# Redesigning a Minibinder Against Archaeal SRP19

The target is the signal recognition particle 19 kDa protein (SRP19) from Archaea, possibly only one domain of it.

Target sequence: MVSKKDKKIVLWLDYFDINNPRPVRRISKKLAVHSPKMEKLEEAAKSLGLNPIPEEGRYPHYWYKKTGRVLVDKKIKKTALIRQIAEKMRSD

Starting binder, a minibinder and the first running best: SKELEREFEIDFEFIEDPVNAVVESDDEDYNSDKNKQILLKMIMSSLFYVYKNGSRKIIKRYIRRYRFLAKKLGKKFLKEFDDFVKSLQ

This is the structural model for those sequences.
Amino acid sequence: MVSKKDKKIVLWLDYFDINNPRPVRRISKKLAVHSPKMEKLEEAAKSLGLNPIPEEGRYPHYWYKKTGRVLVDKKIKKTALIRQIAEKMRSD
Amino acid sequence: SKELEREFEIDFEFIEDPVNAVVESDDEDYNSDKNKQILLKMIMSSLFYVYKNGSRKIIKRYIRRYRFLAKKLGKKFLKEFDDFVKSLQ
Repeated sequence: MVSKKDKKIVLWLDYFDINNPRPVRRISKKLAVHSPKMEKLEEAAKSLGLNPIPEEGRYPHYWYKKTGRVLVDKKIKKTALIRQIAEKMRSD
Repeated sequence: SKELEREFEIDFEFIEDPVNAVVESDDEDYNSDKNKQILLKMIMSSLFYVYKNGSRKIIKRYIRRYRFLAKKLGKKFLKEFDDFVKSLQ
């Protein structure tokens, strides 16, 4: 559960999947990964000091995959944060 | 129920973010009609879920909220959205 005072933002696992359509995949193919996993997303967020709260089973109902999301601290702008997380996920 | 309304809002959040990112972008490839069409299909799929499961009041709310997103995508996408809403009735 996210409160306004905690300044959490939602990061969907689907942002990082190379096989997702470009508007859902919020990063370039160069930074995307094949079949990203919640564990890797959480690890990347932890390594960046974002205090992630994973929410497995929370995914868009209309979507063809049952993936998940994490709630993270908003330390910088969301687009930049997504790129930094993708870079971390790829280096592993 | 309150859980169902949270699911509708989660879906809306998932779609609203890339809609705003696409329409605010100067990148011709990213803000292309192709990508806007993908987003419109996501809007319509999510609204259909609300239509099947929500109260009349909630359906009206999400029609209005999703229409705002479709309008941001452009005139032809708004028209397609409005036609879709008509087909539900």

Every structure and binding effect described here was inferred by computation; none was measured.

## Helix 1 and the target's P23–R26 loop

The first mutant carried P18L, a single edit in the binder's helix 1. If P18L went ahead, the running best was predicted to be outperformed as a binder of the target. P18 had made only slight contact with the target's P23, whereas L18 lay against the target's V24 and R26. Elsewhere, binder R6 gained a hydrogen bond to the backbone of target G57, while binder D11 and S46 lost their contacts with target P60 and Y62. A likely reason for the gain is that leucine offered a longer nonpolar side chain to V24 and to the carbon-rich part of R26. P18L became the running best.

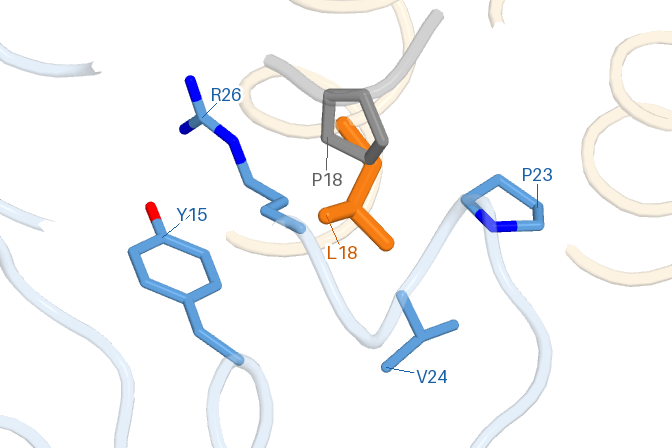
Close-up of P18L near target residues Y15, P23, V24 and R26, with the old side chain in gray, the new one in orange and the target's residues in blue. Throughout, dashed lines are the polar contacts of just the one model drawn; some don't hold up in repeat predictions, and the text doesn't count them.

The next mutant carried I38V, in the binder's helix 2. Its interface with the target was predicted to be about equal to that of the running best. I38 had rested on the target's P21 and P23, and V38 touched the same two prolines. The R6 hydrogen bond to target G57 disappeared, with no visible penalty. Valine is slightly smaller than isoleucine but just as nonpolar, which probably explains the close match. The running best stayed as it was.

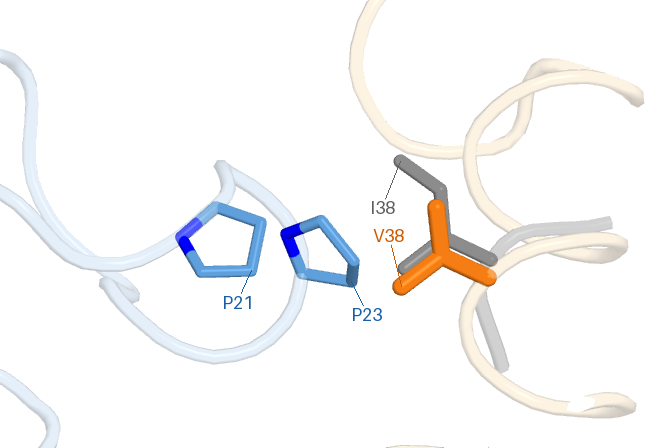
Close-up of I38V beside target residues P21 and P23.

Four edits in helix 1 came next, as I15Y/D17Q/L18Y/A21Y. Binding of this mutant was predicted to be far worse than that of the running best, which was kept. Before the edits, D17 hydrogen-bonded to target Y15 and formed salt bridges with target R26 and K78. L18 covered V24 and R26, A21 lay at the edge of R26, and I15 had no steady contact. The mutant's own placement on the target was too uncertain to read new contacts from. Glutamine is uncharged, so losing the D17 salt bridges may have contributed, but the four edits cannot be separated.

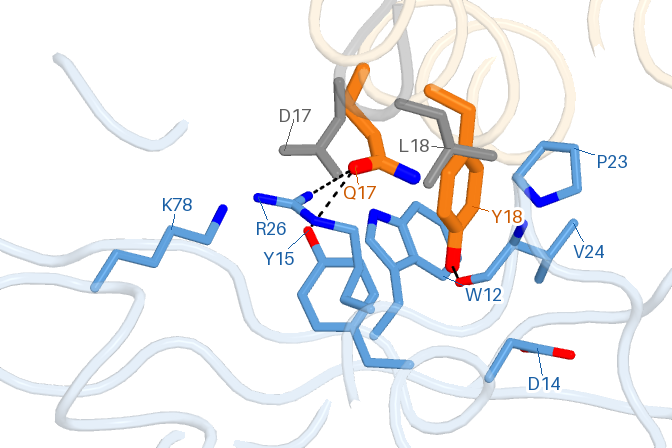
Close-up of L18Y and D17Q around target residues W12, D14, Y15, P23, V24, R26 and K78.

## The W12 strand and the charged residues beside it

F14W changed one aromatic residue for another in helix 1. Predicted affinity: down, by a plain margin, so the running best stood. F14 had sat against the target's W12, D14, P60 and W63. W14 kept the first three, lost W63, and added V24 and Y59, including a hydrogen bond to Y59. Binder D11 also touched P60 again, while R6 lost its bond to G57. This longer list of contacts does not explain the decline. Tryptophan's greater bulk may have suited the site less well, though that is only an inference.

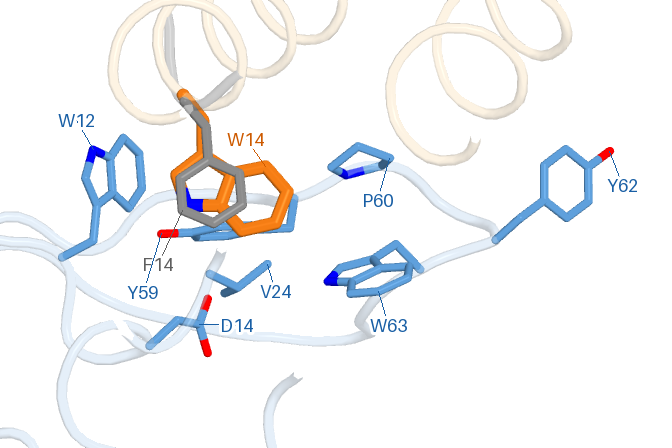
Close-up of F14W among target residues W12, D14, V24, Y59, P60, Y62 and W63.

The mutant D11N/E13K/D17L/S46D altered three helix 1 positions and one in helix 2. If it went ahead, the running best was predicted to remain much the better binder of the target, and it did remain in place. In that design, D11 hydrogen-bonded to the backbone of target H61, E13 formed a salt bridge with target R69, and D17 engaged Y15, R26 and K78. S46 only grazed Y62. No new contacts could be assigned reliably. E13K put a positive charge where a negative one had faced R69, a probable source of repulsion, but the other edits may share the blame.

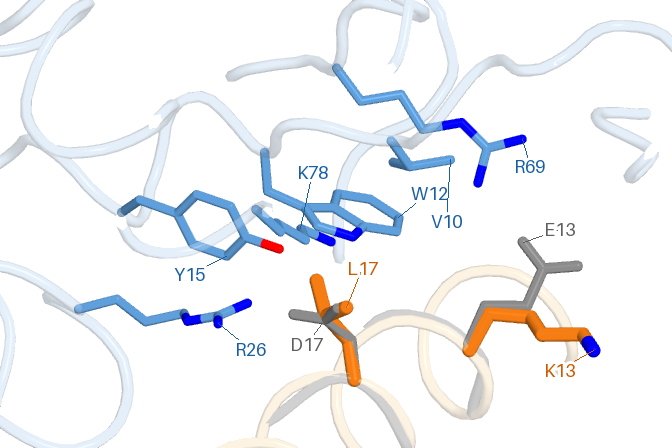
Close-up of D17L and E13K, laid onto the earlier design's pose, near target residues V10, W12, Y15, R26, R69 and K78.

Next came E13W/Y30W/I38L/L39W, spanning helix 1, the following loop and helix 2. Its interface with the target was predicted to be far worse than that of the running best, which carried on unchanged. E13 had paired with target R69, Y30 had rested on R22, I38 on P21 and P23, and L39 on P23. The modelled position of the mutant was again too doubtful to show what replaced these contacts. Tryptophan cannot form the salt bridge that E13 made, which may be part of the cause; the contribution of each edit remains unknown.

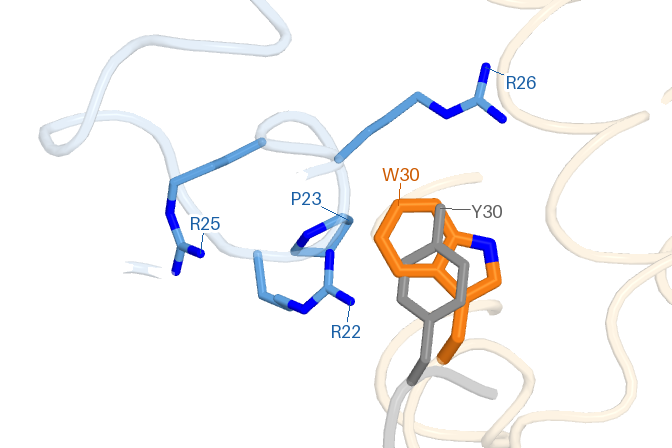
Close-up of Y30W near target residues R22, P23, R25 and R26.

D17M then tested a single helix 1 position. Binding after the edit was predicted to be worse than that of the running best, so D17 was retained. M17 gave up the hydrogen bond to target Y15 and the salt bridges with R26 and K78. In return it touched the target's V10 and W12, and neighboring L18 gained contact with Y15. Because this edit stood alone, the inference is cleaner: new nonpolar contacts probably did not repay the loss of a negative charge between two positive residues.

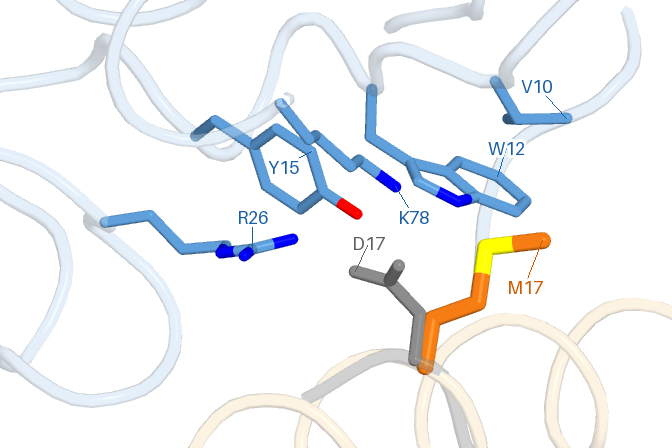
Close-up of D17M near target residues V10, W12, Y15, R26 and K78.

## The aromatic stretch from Y59 to Y64

The mutant D11L/F14T/I15F/Y30W combined three helix 1 edits with one in the loop. Predicted affinity: flat, and the running best was not replaced. The binder shifted on the target. L11 met W12 instead of H61; T14 hydrogen-bonded to W12 and touched Y59; F15 reached P60; and W30 covered R22, P23 and R26. Binder R6 formed a salt bridge with target E55 but came near the like-charged R69, with which binder E7 now paired. R6 left G57 and R58, and binder I10 lost W12. Gains and losses may have roughly balanced, but with the whole pose moved, no single edit can be judged.

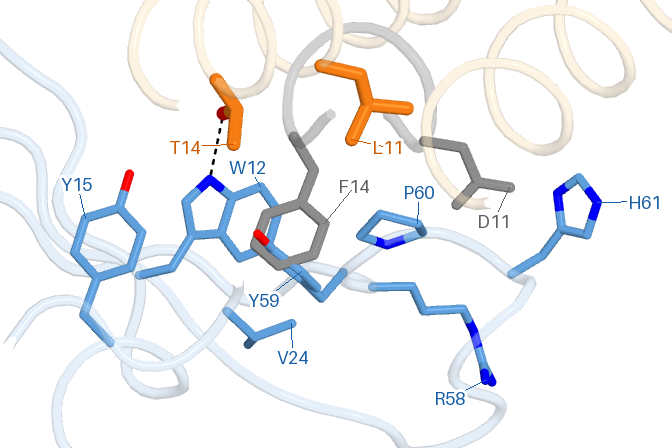
Close-up of F14T and D11L near target residues W12, Y15, V24, R58, Y59, P60 and H61.

F14W returned in the double mutant F14W/Y49A, which also changed helix 2. If this pair went ahead, the running best was predicted to remain the better binder of the target by a large margin, and it was kept. W14 now touched the target's W12, D14, V24, H61 and Y64. Y49 had rested on H61, whereas A49 met Y62. The R6 bond to G57, the D11 bond to H61 and the contact between I10 and R58 were all lost. F14W alone had cost less, so removing the aromatic side chain of Y49 probably added to the harm.

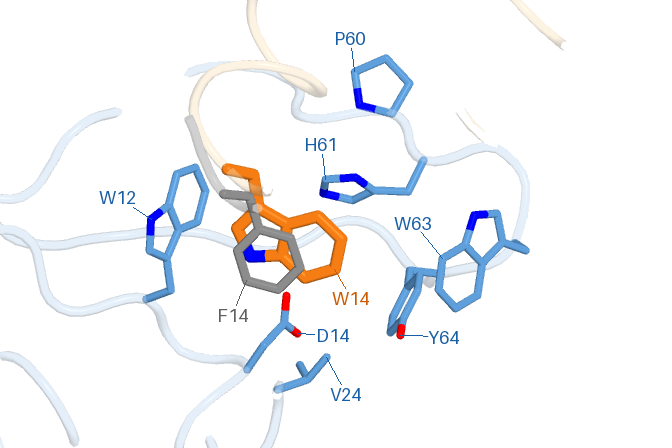
Close-up of F14W near target residues W12, D14, V24, P60, H61, W63 and Y64.

D11N/S45D paired a helix 1 edit with one in helix 2. The interface of this mutant with the target was predicted to be better than that of the running best. N11 kept what D11 had: a hydrogen bond to the backbone of H61 and contact with that residue. S45 had no steady contact, while D45 rested against target Y62. The R6 bond to G57 was lost. The added contact at D45 may have helped, but the pair was never split, so credit stays shared. D11N/S45D became the running best.

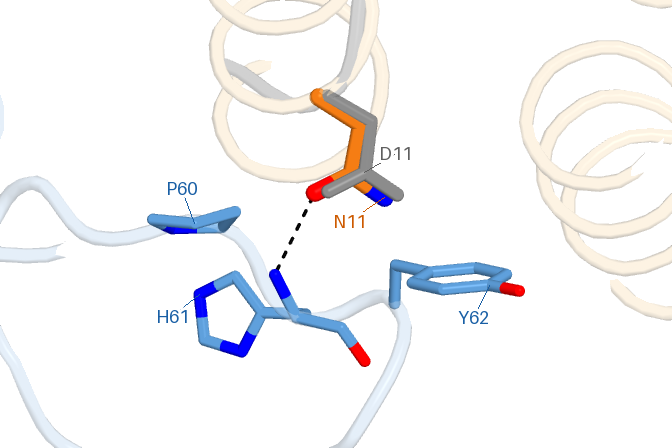
Close-up of D11N near target residues P60, H61 and Y62.

F14Q/M42R changed two residues that face the target from helices 1 and 2. Binding was predicted to be far worse than that of the running best, which remained. F14 had covered W12, D14, V24 and P60; Q14 kept W12 and hydrogen-bonded to D14. M42 had touched V24 and W63, but R42 kept only V24. Binder I10 also lost R58, and R6 moved near the like-charged R69. Swapping two nonpolar side chains for polar ones probably weakened a largely nonpolar patch, although the edits were not tested separately.

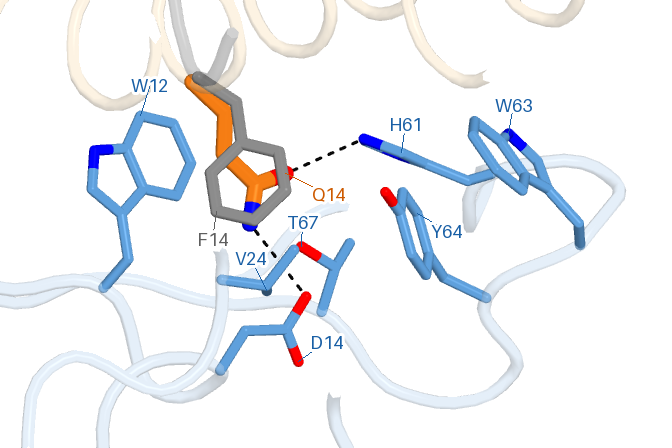
Close-up of F14Q near target residues W12, D14, V24, H61, W63, Y64 and T67.

## Around V24 and R26 again

E7R/L18A changed two positions on helix 1. Predicted affinity: down, and the running best held. E7 had touched target H61, but R7 made no steady contact. L18 had covered V24 and R26, while A18 only skimmed P23 and R26. Nearby, D17 gained contact with Y15 and a hydrogen bond from its own backbone to R26, and A21 touched R26. Alanine's small side chain probably left V24 uncovered, but E7R may also have contributed.

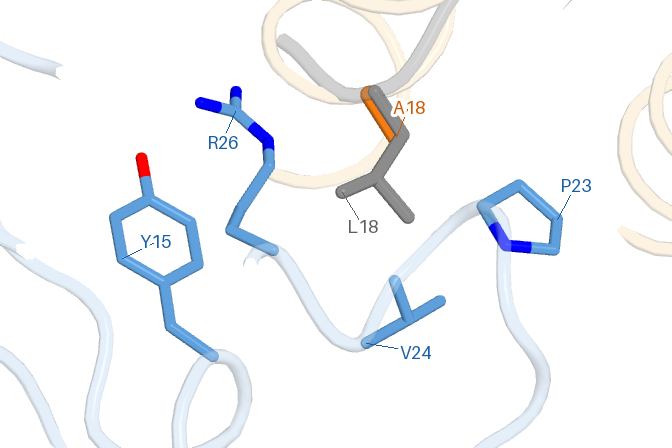
Close-up of L18A near target residues Y15, P23, V24 and R26.

L18K/A21W also changed two helix 1 positions. If it went ahead, the running best was predicted to stay far ahead as a binder of the target, and it stayed in use. K18 touched Y15 and V24 but no longer R26. W21 spread over P23, R25 and R26, where A21 had only brushed R26. D17 touched Y15 and Y30 hydrogen-bonded to R22, yet N11 lost its bond to H61 and D45 its contact with Y62. A lysine near the target's arginines may have been unfavorable; how much W21 mattered is unclear.

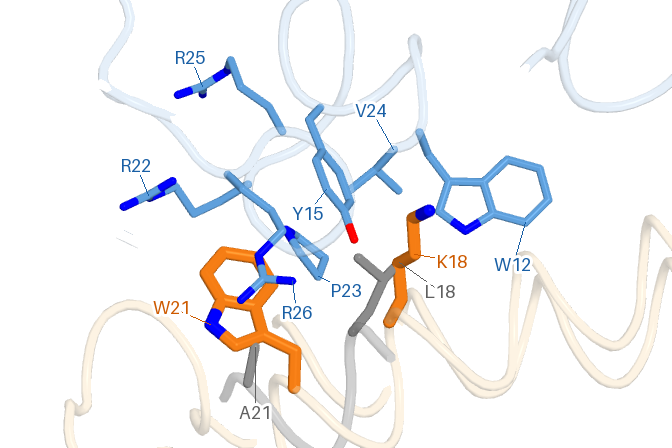
Close-up of L18K and A21W near target residues W12, Y15, R22, P23, V24, R25 and R26.

## Helix 2 and the two ends of the interface

M44K was a single edit in helix 2. Its interface with the target was predicted to be about equal to that of the running best, which was left unchanged. Neither M44 nor K44 had a steady contact with the target. That absence probably explains why even a new charge made little difference.

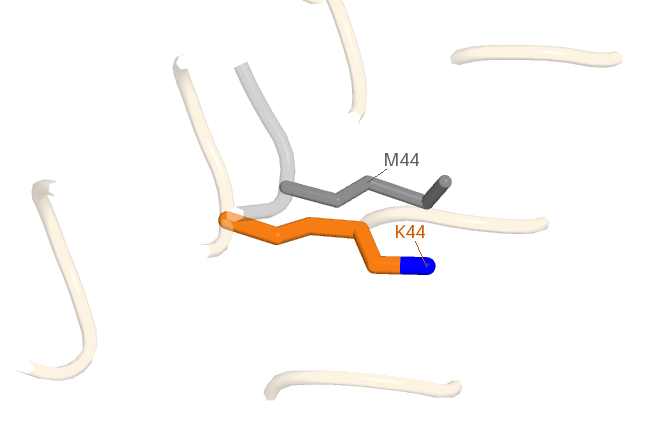
Close-up of M44K, with no target residue close enough to be drawn.

E13K/F14M/D17N/M42P changed three helix 1 positions and one in helix 2. Binding was predicted to be far worse than that of the running best, so none of the edits was carried forward. The residues replaced were E13, paired with R69; F14, against W12, D14, V24 and P60; D17, engaged with Y15, R26 and K78; and M42, on V24 and W63. The mutant's contacts could not be modelled with confidence. E13K and D17N together removed two negative charges facing positive target residues, a plausible part of the loss, but not one that can be isolated.

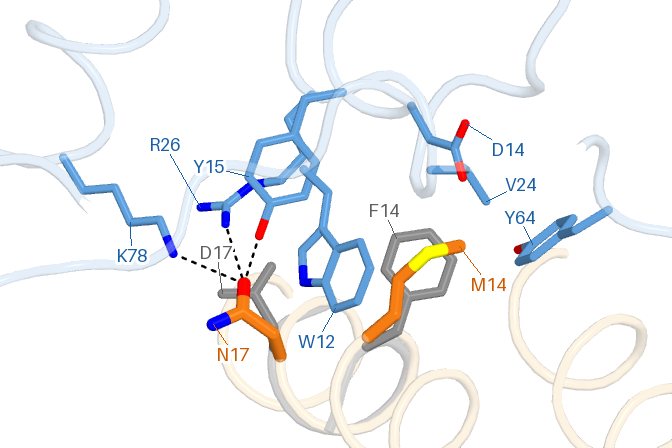
Close-up of F14M and D17N near target residues W12, D14, Y15, V24, R26, Y64 and K78.

I38R/S46T/F48R/F84Y combined three helix 2 edits with one in helix 4. Predicted affinity: up, and this mutant became the running best. I38 had rested on P21 and P23; R38 kept P23 and hydrogen-bonded to the backbone of R22. T46 touched W63, where S46 had only grazed Y62. Binder V22 and Y30 both gained contact with P23, and Y30 also hydrogen-bonded to its backbone. R48 and Y84, like the residues they replaced, had no steady contact. Arginine's length and polarity may have helped at position 38, but the four edits arrived together.

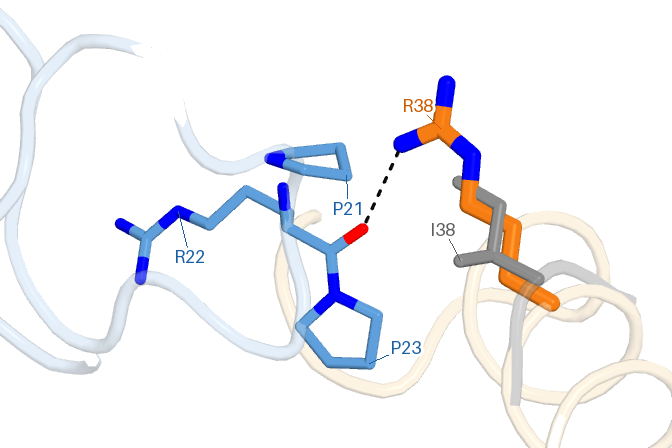
Close-up of I38R near target residues P21, R22 and P23.

R6M changed a helix 1 residue near the start of the binder. If it went ahead, the running best was predicted to be matched as a binder of the target, so R6 was retained. R6 had sat close to the like-charged R58, while M6 rested against it. Removing that repulsion might have been expected to help, but the contacts do not show why it brought no clear gain.

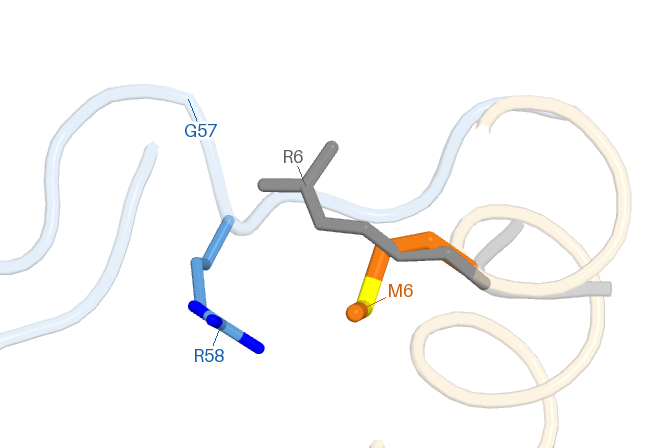
Close-up of R6M near target residues G57 and R58.

## The final complex and what the target favors

The overall best was the mutant that introduced I38R/S46T/F48R/F84Y, which also carried P18L and D11N/S45D. It was predicted to bind far better than the starting design.

Final binder: SKELEREFEINFEFIEDLVNAVVESDDEDYNSDKNKQRLLKMIMDTLRYVYKNGSRKIIKRYIRRYRFLAKKLGKKFLKEFDDYVKSLQ

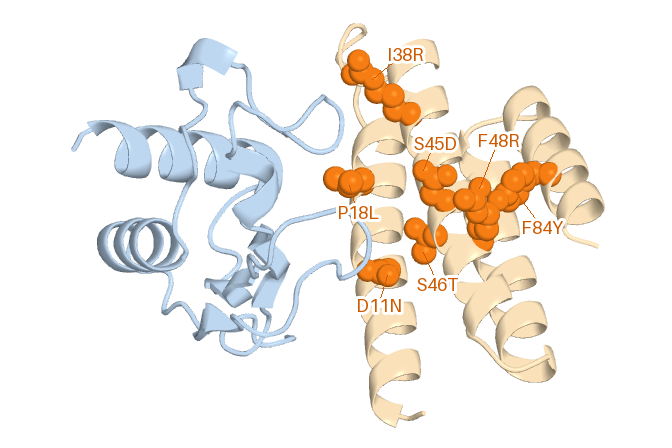
The whole final complex, with the target in pale blue, the binder in pale orange and the side chains that differ from the start shown as orange spheres.

The predictions favor a binder whose helix 1 presents both nonpolar and acidic side chains. Position 14 favored phenylalanine: tryptophan alone was worse, and a threonine mutant only kept pace after the binder shifted. Position 17 favored aspartate, facing Y15, R26 and K78, since methionine alone was worse. Glutamate at 13 suits R69, though its replacements were tested only in groups. At 18, leucine improved on proline, while alanine, lysine and tyrosine appeared only in weaker combinations.

Around H61 and Y62, asparagine at 11 and aspartate at 45 were favored as a pair, and an aromatic residue at 49 seems worth keeping. On helix 2, position 38 accepted isoleucine or valine over the prolines, and arginine there belonged to the best mutant. Methionine at 42 and leucine at 39 offer nonpolar cover, though neither was tested alone. Positions 6 and 44 tolerated the single changes tried.

The main things to avoid are positive charge facing R69, loss of the acid at 17, and polar replacements in the nonpolar patch around W12 and V24. Large aromatic residues at 21 also call for caution, since both examples came in much weaker mutants, though never alone.